The binder covered a surface of the ribonuclease P protein component made up of a helix near the N terminus, a largely hydrophobic stretch of β-sheet beside it, and a rim of lysines and arginines.

Target sequence: MQKKYRLQKNWDFQSIMASKKQVINKWLVLYYKESQSFKIGISIPKKFANAVSRNKIKRQTKAILRTLNLFNLKLRIVLIIRKEYIDAAFEEKVKFLKNIFNKLGGALANK

Starting minibinder: MSEEERKRRFRRKMELLAEIYMERFRELKREYGSDVDVERFANIFRLMMRNLERLPFDIAEEVLEAALDMAEEQIEEVLEELRRRQ

Folding the sequences together gives this model.
């Protein structure tokens, strides 16, 4: 039973990325799926940054996300970092993240 | 790089992703038998492939790279957990 649960966890990001529910801007690709709670995973393609940089960018992005009012969303999200996000200044990263979540809000309203 | 070379690289990476999922399925089926939901797994992969084909090519390449990275990380995590419990 626990092994079956772990299989479901391993499919979670794949099932989110298999959905048609996506929002894209120049800096980010966001996939989402309805859920009972908010969860977000951040992926940075290895071809854009080494392990040290990916960890730094991931920590940076998580810090920004905490300042956004996201925890009341009942969505599971995979956030994929595009190349132009990586070298951007912190203040620009805040703008890019606000932008894609604004787009998400628009997409949710139309459903 | 030529457009044909980019498409060939993309196809090879899609095949790699498919092989990762197939290896994972074979391991899970061997270890857990009928508890493994084969049809759900295959449907998830098929839908991912369809979604990738509908994206602008540059974005599809980036999404495929992310999917490969996440699939490789999750497979290793599952294998490590199984080793600990045996």
């Amino acid at each position: 039973m626990q092994k079956k649960y772990r299989l479901q966890k391993n499919w979670d990001f794949q099932s989110i990325m298999a959905s048609k529910k996506q929002v894209i801007n120049k800096w980010l690709v966001l996939y989402y799926k309805e859920s009972q709670s908010f969860k977000i995973g951040i992926s940075i393609p290895k071809k854009f940054a080494n392990a040290v940089s990916r960890n730094k960018i991931k920590r940076q992005t998580k810090a920004i996300l905490r300042t956004l009012n996201l925890f009341n969303l009942k969505l599971r999200i995979v956030l994929i970092i595009r190349k132009e996000y990586i070298d951007a200044a912190f203040e620009e990263k805040v703008k890019f993240l606000k932008n894609i979540f604004n787009k998400l809000g628009g997409a949710l309203a139309n459903k | 790089m030529s457009e044909e070379e980019r498409k060939r690289r993309f196809r090879r990476k899609m095949e790699l992703l498919a092989e990762i999922y197939m290896e994972r399925f074979r391991e899970l089926k061997r270890e857990y038998g009928s508890d493994v939901d084969v049809e759900r797994f295959a449907n998830i992969f098929r839908l991912m492939m369809r979604n990738l084909e509908r994206l602008p090519f540059d974005i599809a390449e980036e999404v495929l790279e992310a999917a490969l990275d996440m699939a490789e990380e999750q497979i290793e995590e599952v294998l490590e957990e199984l080793r600990r419990r045996q």

The binder's second helix lay along the target's helix, from Trp11 to Ala18. Its third helix crossed target residues Val29, Tyr31, Val78 and Ile80 on the sheet and reached the basic rim. All structures and outcomes here were computed rather than measured, with a predicted interface deciding each comparison. Every variant was built on, and compared with, the best design so far, called the working design.

Arg40Met, Ile59Val and Glu81Asp together decreased predicted affinity. Binder Ile59 had rested against the target's Ile24 and Arg82, which the shorter valine hardly reached. Aspartate kept the salt bridge to target Arg6, and position 40 was marginal either way, so lost packing at 59 was a plausible cause.

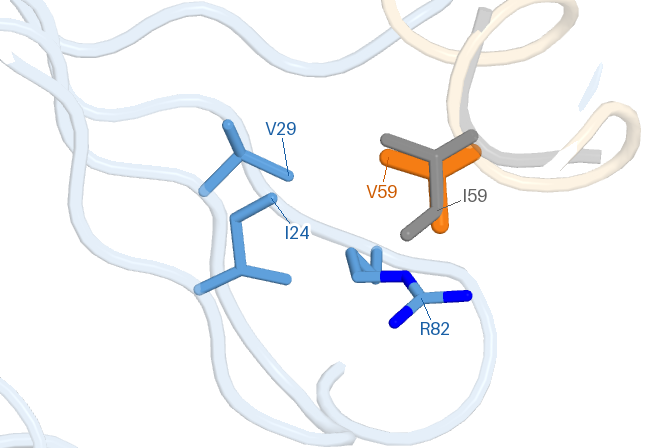
Ile59Val near target Ile24, Val29 and Arg82, with the old side chain gray, the new one orange and target residues blue. These views use one predicted model apiece and draw its polar contacts as dashes; the text goes by what most predictions agree on, which may be fewer bonds.

Leu55Phe with Glu81Tyr ranked far worse, and the binder could not be placed reliably. Its loop residue Leu55 had grazed target Gln22, Ile24 and Tyr31, while its Glu81 had paired with target Arg6. Extra bulk in the loop or the lost charge may have been responsible.

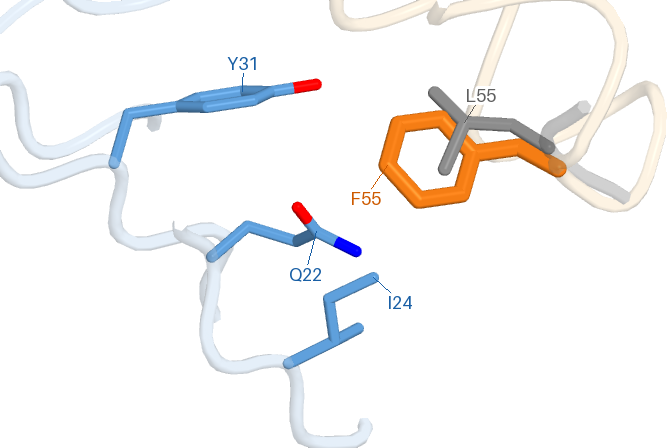
Leu55Phe beside target Gln22, Ile24 and Tyr31.

The variant with Ile44Glu and Asn51Gly, both in the second helix, was predicted to bind far more tightly and became the working design. Glu44 kept isoleucine's contacts with target Gln14 and Ser15, reached Ala18 and added a hydrogen bond to Ser15. Gly51 gave up asparagine's hydrogen bonds to the target backbone. Glutamate, with a carbon stem for packing and a polar tip, probably suited this partly polar patch, although neither mutation was tested alone.

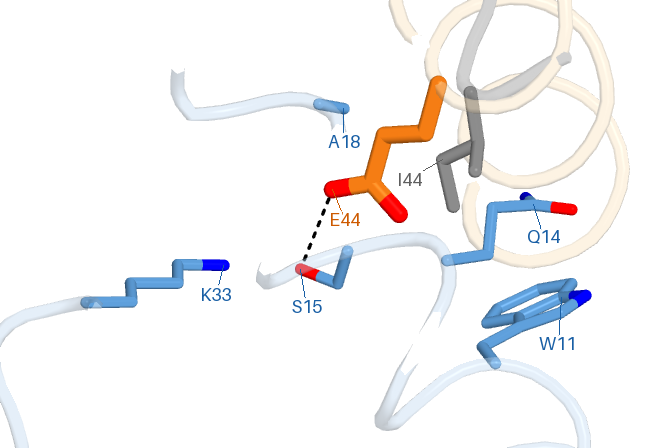
Ile44Glu among target Trp11, Gln14, Ser15 and Ala18.

Ile59Asp, Glu62Gln and Val63Lys were computed to be strongly unfavorable, leaving no dependable model of the complex. Binder Ile59 and Val63 had covered target Ile24, Val29, Tyr31 and Ile80, and binder Glu62 had formed a salt bridge with target Arg82. Burying charges against a hydrophobic sheet while removing an ion pair was probably costly.

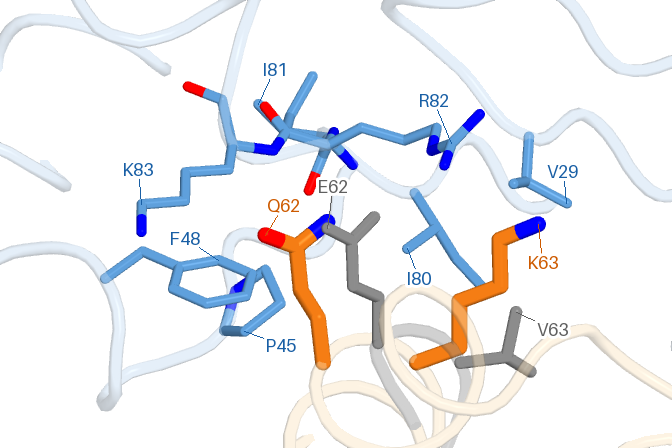
Glu62Gln and Val63Lys laid onto the earlier design's pose, near target Val29, Phe48, Ile80 and Arg82.

Val78His left predicted affinity about the same and was not kept. Late in the third helix, the valine had only brushed target Asn10, and histidine found no lasting partner.

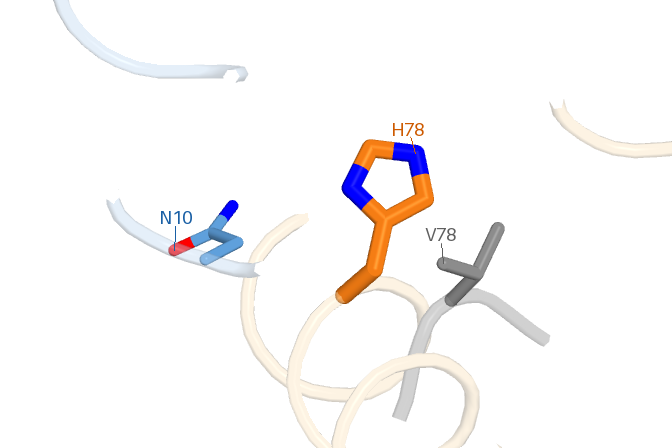
Val78His next to target Asn10.

With Phe45Asn and Glu62Phe, predicted affinity fell sharply. Binder position 45 stayed at the fringe of target Gln14. The new Phe62 pressed against target Pro45, Phe48, Ile80, Ile81 and Arg82, but the salt bridge to Arg82 was gone and the binder shifted. Wider packing apparently did not make up for those changes.

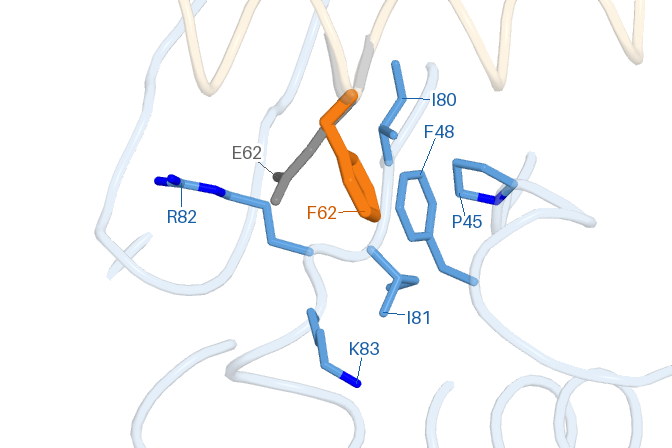
Glu62Phe amid target Pro45, Phe48, Ile80 and Arg82.

Ala66Leu, Glu72Trp and Val78Tyr ranked far worse, and the binding geometry became uncertain. Binder Ala66 had sat against target Ile80, whereas the other two positions were peripheral. Leucine may have been too large for that close approach of helix to sheet.

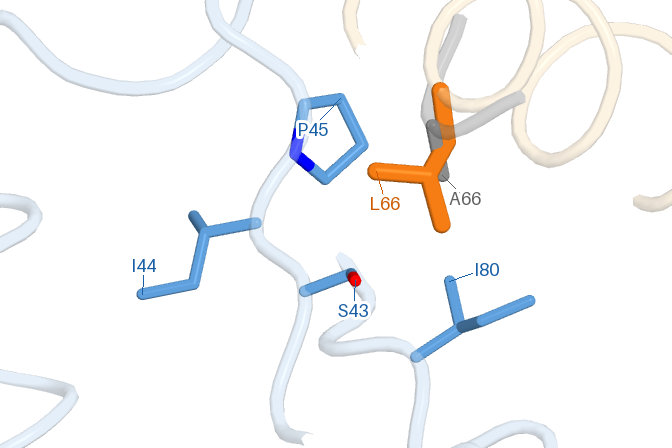
Ala66Leu facing target Ser43, Ile44, Pro45 and Ile80.

Leu52Ile increased predicted affinity and was carried forward. In the second helix, leucine had made no consistent contact, but isoleucine settled against target Met17. Binder Glu65 also gained a salt bridge with target Lys47. The two side chains are the same size, so moving the branch point seemed to improve the hydrophobic fit.

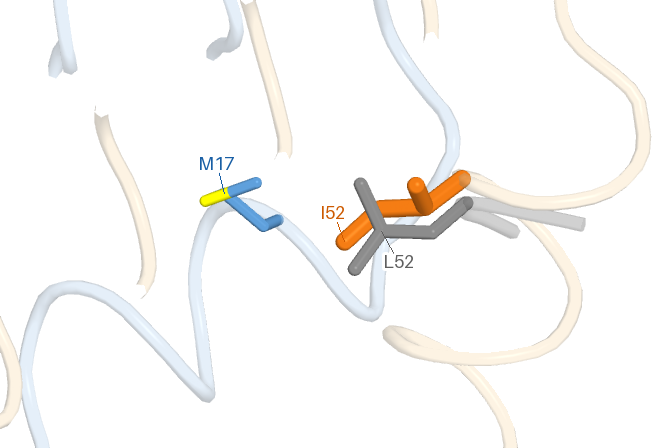
Leu52Ile beside target Met17.

A variant combining Leu16Arg, Met70Phe and Gln74Asp was predicted to bind far more weakly. Binder Met70 had spanned target Phe13, Ser43 and Val78, of which the rigid phenylalanine kept only Phe13. Binder Gln74 had touched Phe13 too and hydrogen-bonded to the backbone of target Asn10, while the shorter aspartate merely skimmed Asn10. The binder moved, and since its position 16 stayed out of contact, the third-helix losses were the likelier cause.

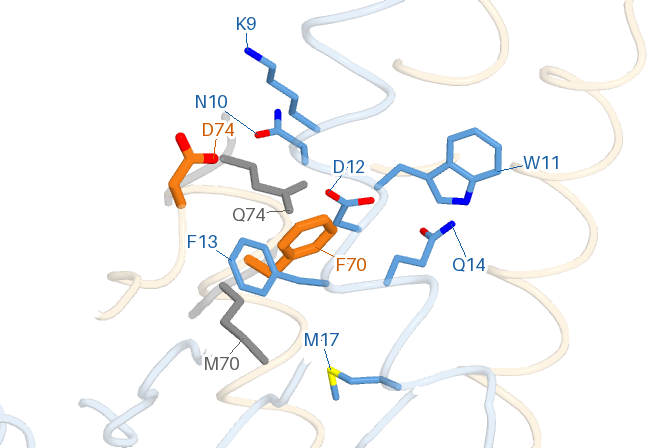
Met70Phe and Gln74Asp near target Asn10, Phe13 and Met17.

Ile52Tyr plus Met70Leu brought a large decrease in predicted affinity. Tyrosine lost the contact with target Met17. Leucine, like phenylalanine before it, held target Phe13 but not Ser43 or Val78, suggesting that methionine's long, flexible chain was what bridged the target's helix and sheet.

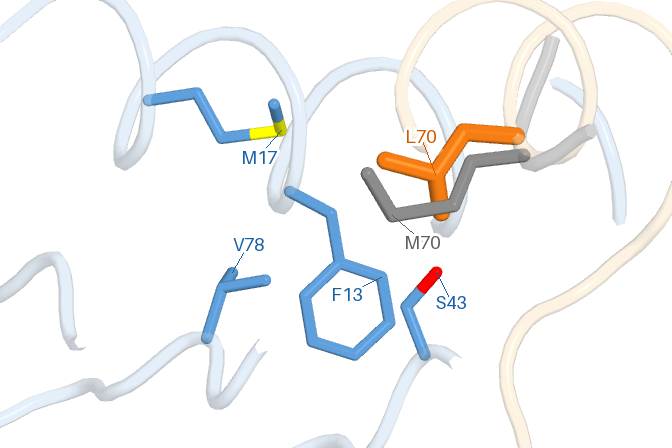
Met70Leu with target Phe13, Met17, Ser43 and Val78.

Arg50Glu was computed to be neutral, so the working design stood. The arginine, in the second helix, had no stable partner, and glutamate formed a salt bridge with target Lys20. Ion pairs at an interface edge compete with water, which may explain why this one added little.

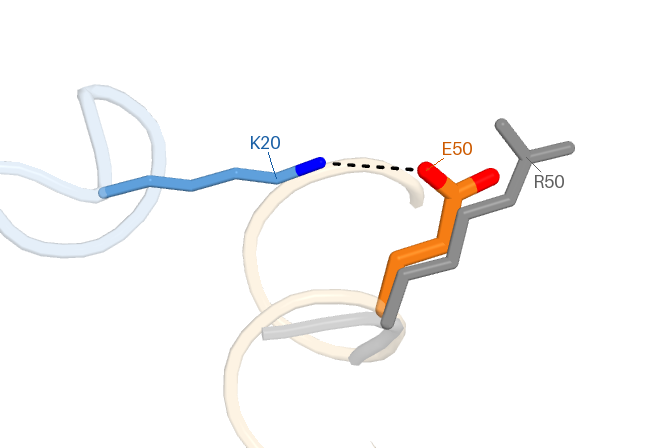
Arg50Glu opposite target Lys20.

Tyr32Asp ranked about level with the working design and was set aside. The first-helix tyrosine had leaned on target Lys3; aspartate lost that contact and the binder shifted. This edge contact appeared dispensable.

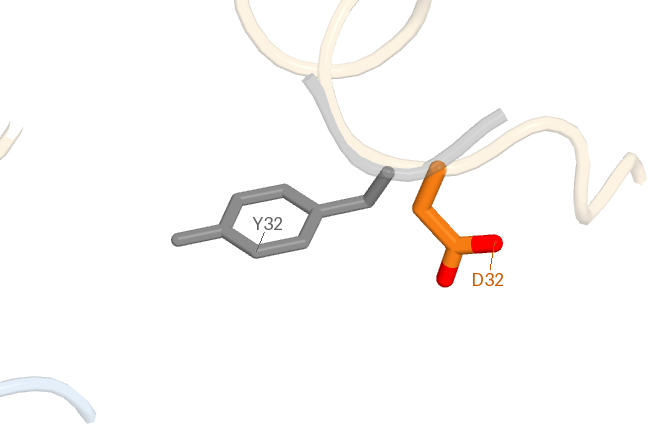
Tyr32Asp, with the old binder laid onto the new pose and no target residue close enough to draw.

Glu62Trp, Glu65Leu and Ala71Gly lowered predicted affinity greatly. Tryptophan spread over target Pro45, Phe48 and Ile81 through Lys83, and leucine met Phe48, but the salt bridges to target Arg82 and Lys47 vanished and the binder changed position. Trading charge for hydrophobic bulk again seemed ill suited to the basic rim, though glycine may also have destabilized the third helix.

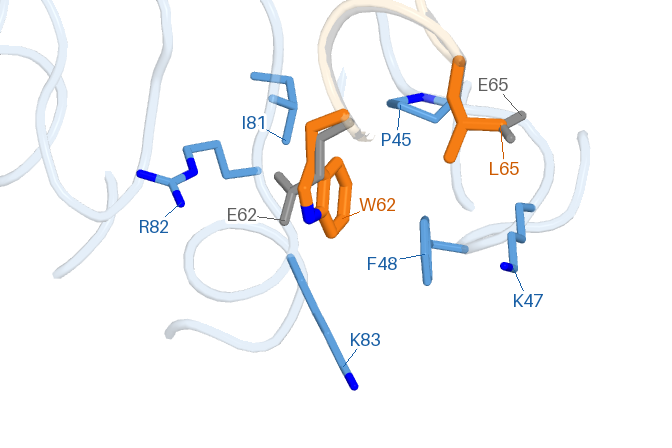
Glu62Trp and Glu65Leu by target Pro45, Lys47, Phe48 and Arg82.

Glu31Leu and Asp35Glu made no appreciable difference to predicted affinity and were not retained. Binder position 31 lost a faint contact with target Lys3, and its loop position 35 gained an equally faint one with target Lys4. Binder Glu44 also lost its hydrogen bond to target Ser15, a caution against crediting that bond alone for the earlier gain.

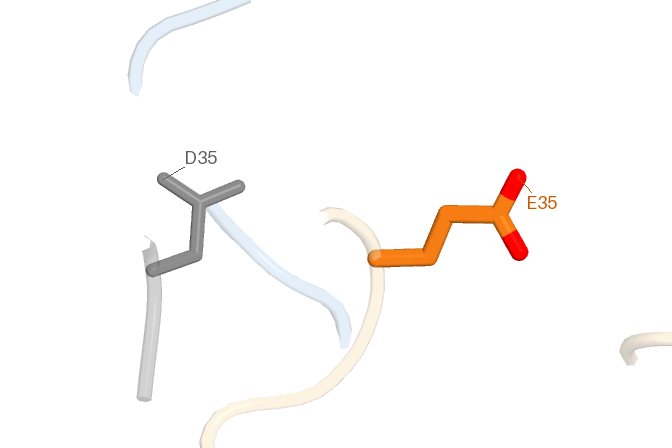
Asp35Glu, with the old binder overlaid on the new pose and no target residue near enough to show.

Glu44Gly with Asp69Val was computed to be unfavorable. Glycine surrendered the packing along target Gln14, Ser15 and Ala18, along with the hydrogen bond. Valine still touched target Lys46 but could not hydrogen-bond to its backbone as aspartate had. The binder shifted, and either loss could have contributed.

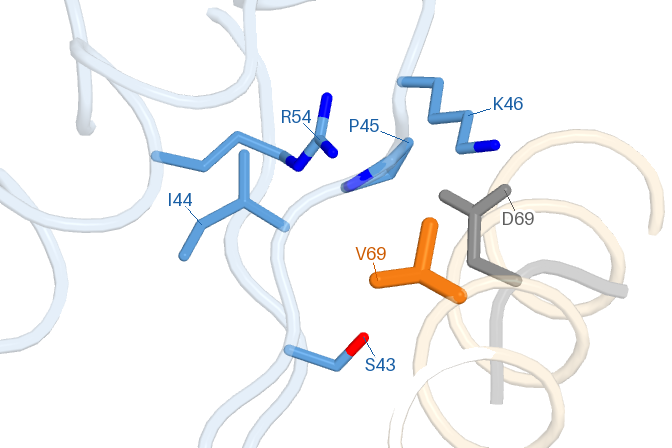
Asp69Val near target Ser43, Pro45 and Lys46.

Tyr21Met, Ala66Ser and Ile75Leu ranked better, and all three entered the working design. Ser66 stayed against target Ile80 and added a hydrogen bond to target Ser43. In the first helix, Met21 kept target Gln14 but released Trp11, which binder Val36 now contacted, while position 75 remained off the interface. Serine's small hydroxyl offered the most direct explanation, but its effect was not isolated.

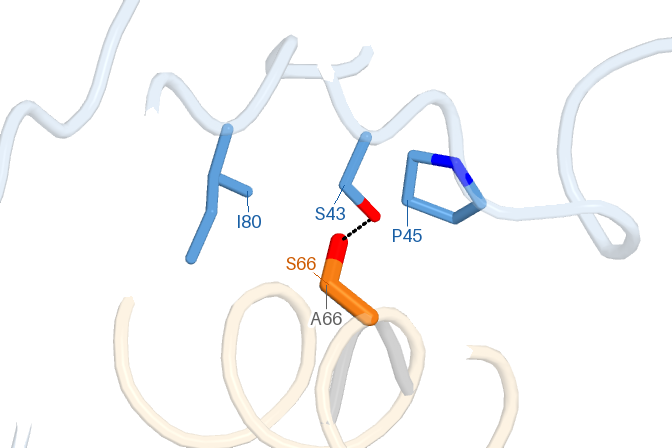
Ala66Ser with target Ser43, Pro45 and Ile80.

After Arg9Gln, Glu31Asp and Met48Arg, the design was predicted to bind much more weakly. Gln9 removed a positive charge near target Lys47, and Asp31 paired with target Lys3. However, binder Met48 had nestled against target Phe13, Gln14 and Met17, and arginine exchanged Phe13 for Ala18 as the binder moved. A charge in this largely hydrophobic spot probably outweighed any electrostatic benefit at the edges.

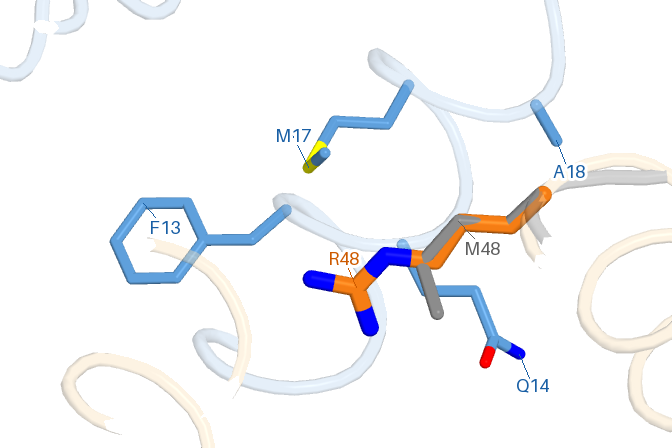
Met48Arg against target Phe13, Gln14, Met17 and Ala18.

The best design overall carried Tyr21Met, Ile44Glu, Asn51Gly, Leu52Ile, Ala66Ser and Ile75Leu. It ranked far better than the start, and its interface was predicted with confidence.

Final sequence: MSEEERKRRFRRKMELLAEIMMERFRELKREYGSDVDVERFANEFRLMMRGIERLPFDIAEEVLESALDMAEEQLEEVLEELRRRQ

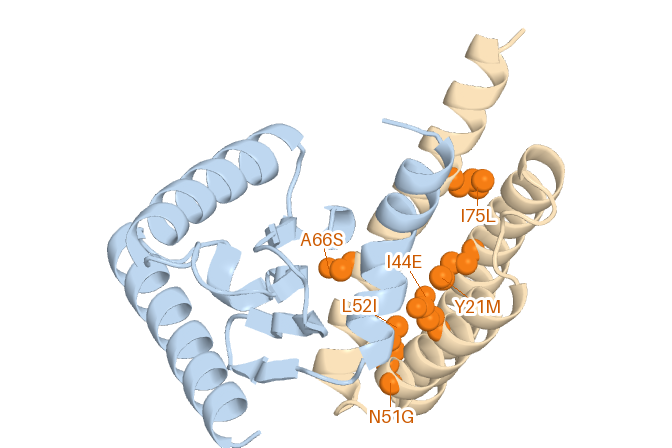
The final complex, with the target pale blue, the binder pale orange and side chains that differ from the start as orange spheres.

Against this target, the predictions favored a hydrophobic center with closely matched shapes: binder Met48 and Ile52 on the target's Phe13 and Met17 patch, binder Ile59 and Val63 on the sheet, and binder Met70 reaching between the two. Around it they favored hydrogen-bonding side chains, with glutamate at 44 by target Ser15 (introduced alongside glycine at 51), a small serine at 66 by target Ser43, aspartate at 69 by the backbone of target Lys46, and glutamine at 74 by target Asn10. Glutamates at 62 and 65 complemented the target's Arg82 and Lys47.

The predictions disfavored variants that put charges at binder positions 48, 59 or 63, aromatic rings at 52 or 62, or leucine at 66, as well as those that replaced Met70. Each of these came with other mutations, so its individual cost remained an inference. Changes confined to peripheral binder positions 31, 32, 35, 50 and 78 made little predicted difference, even when they added a salt bridge.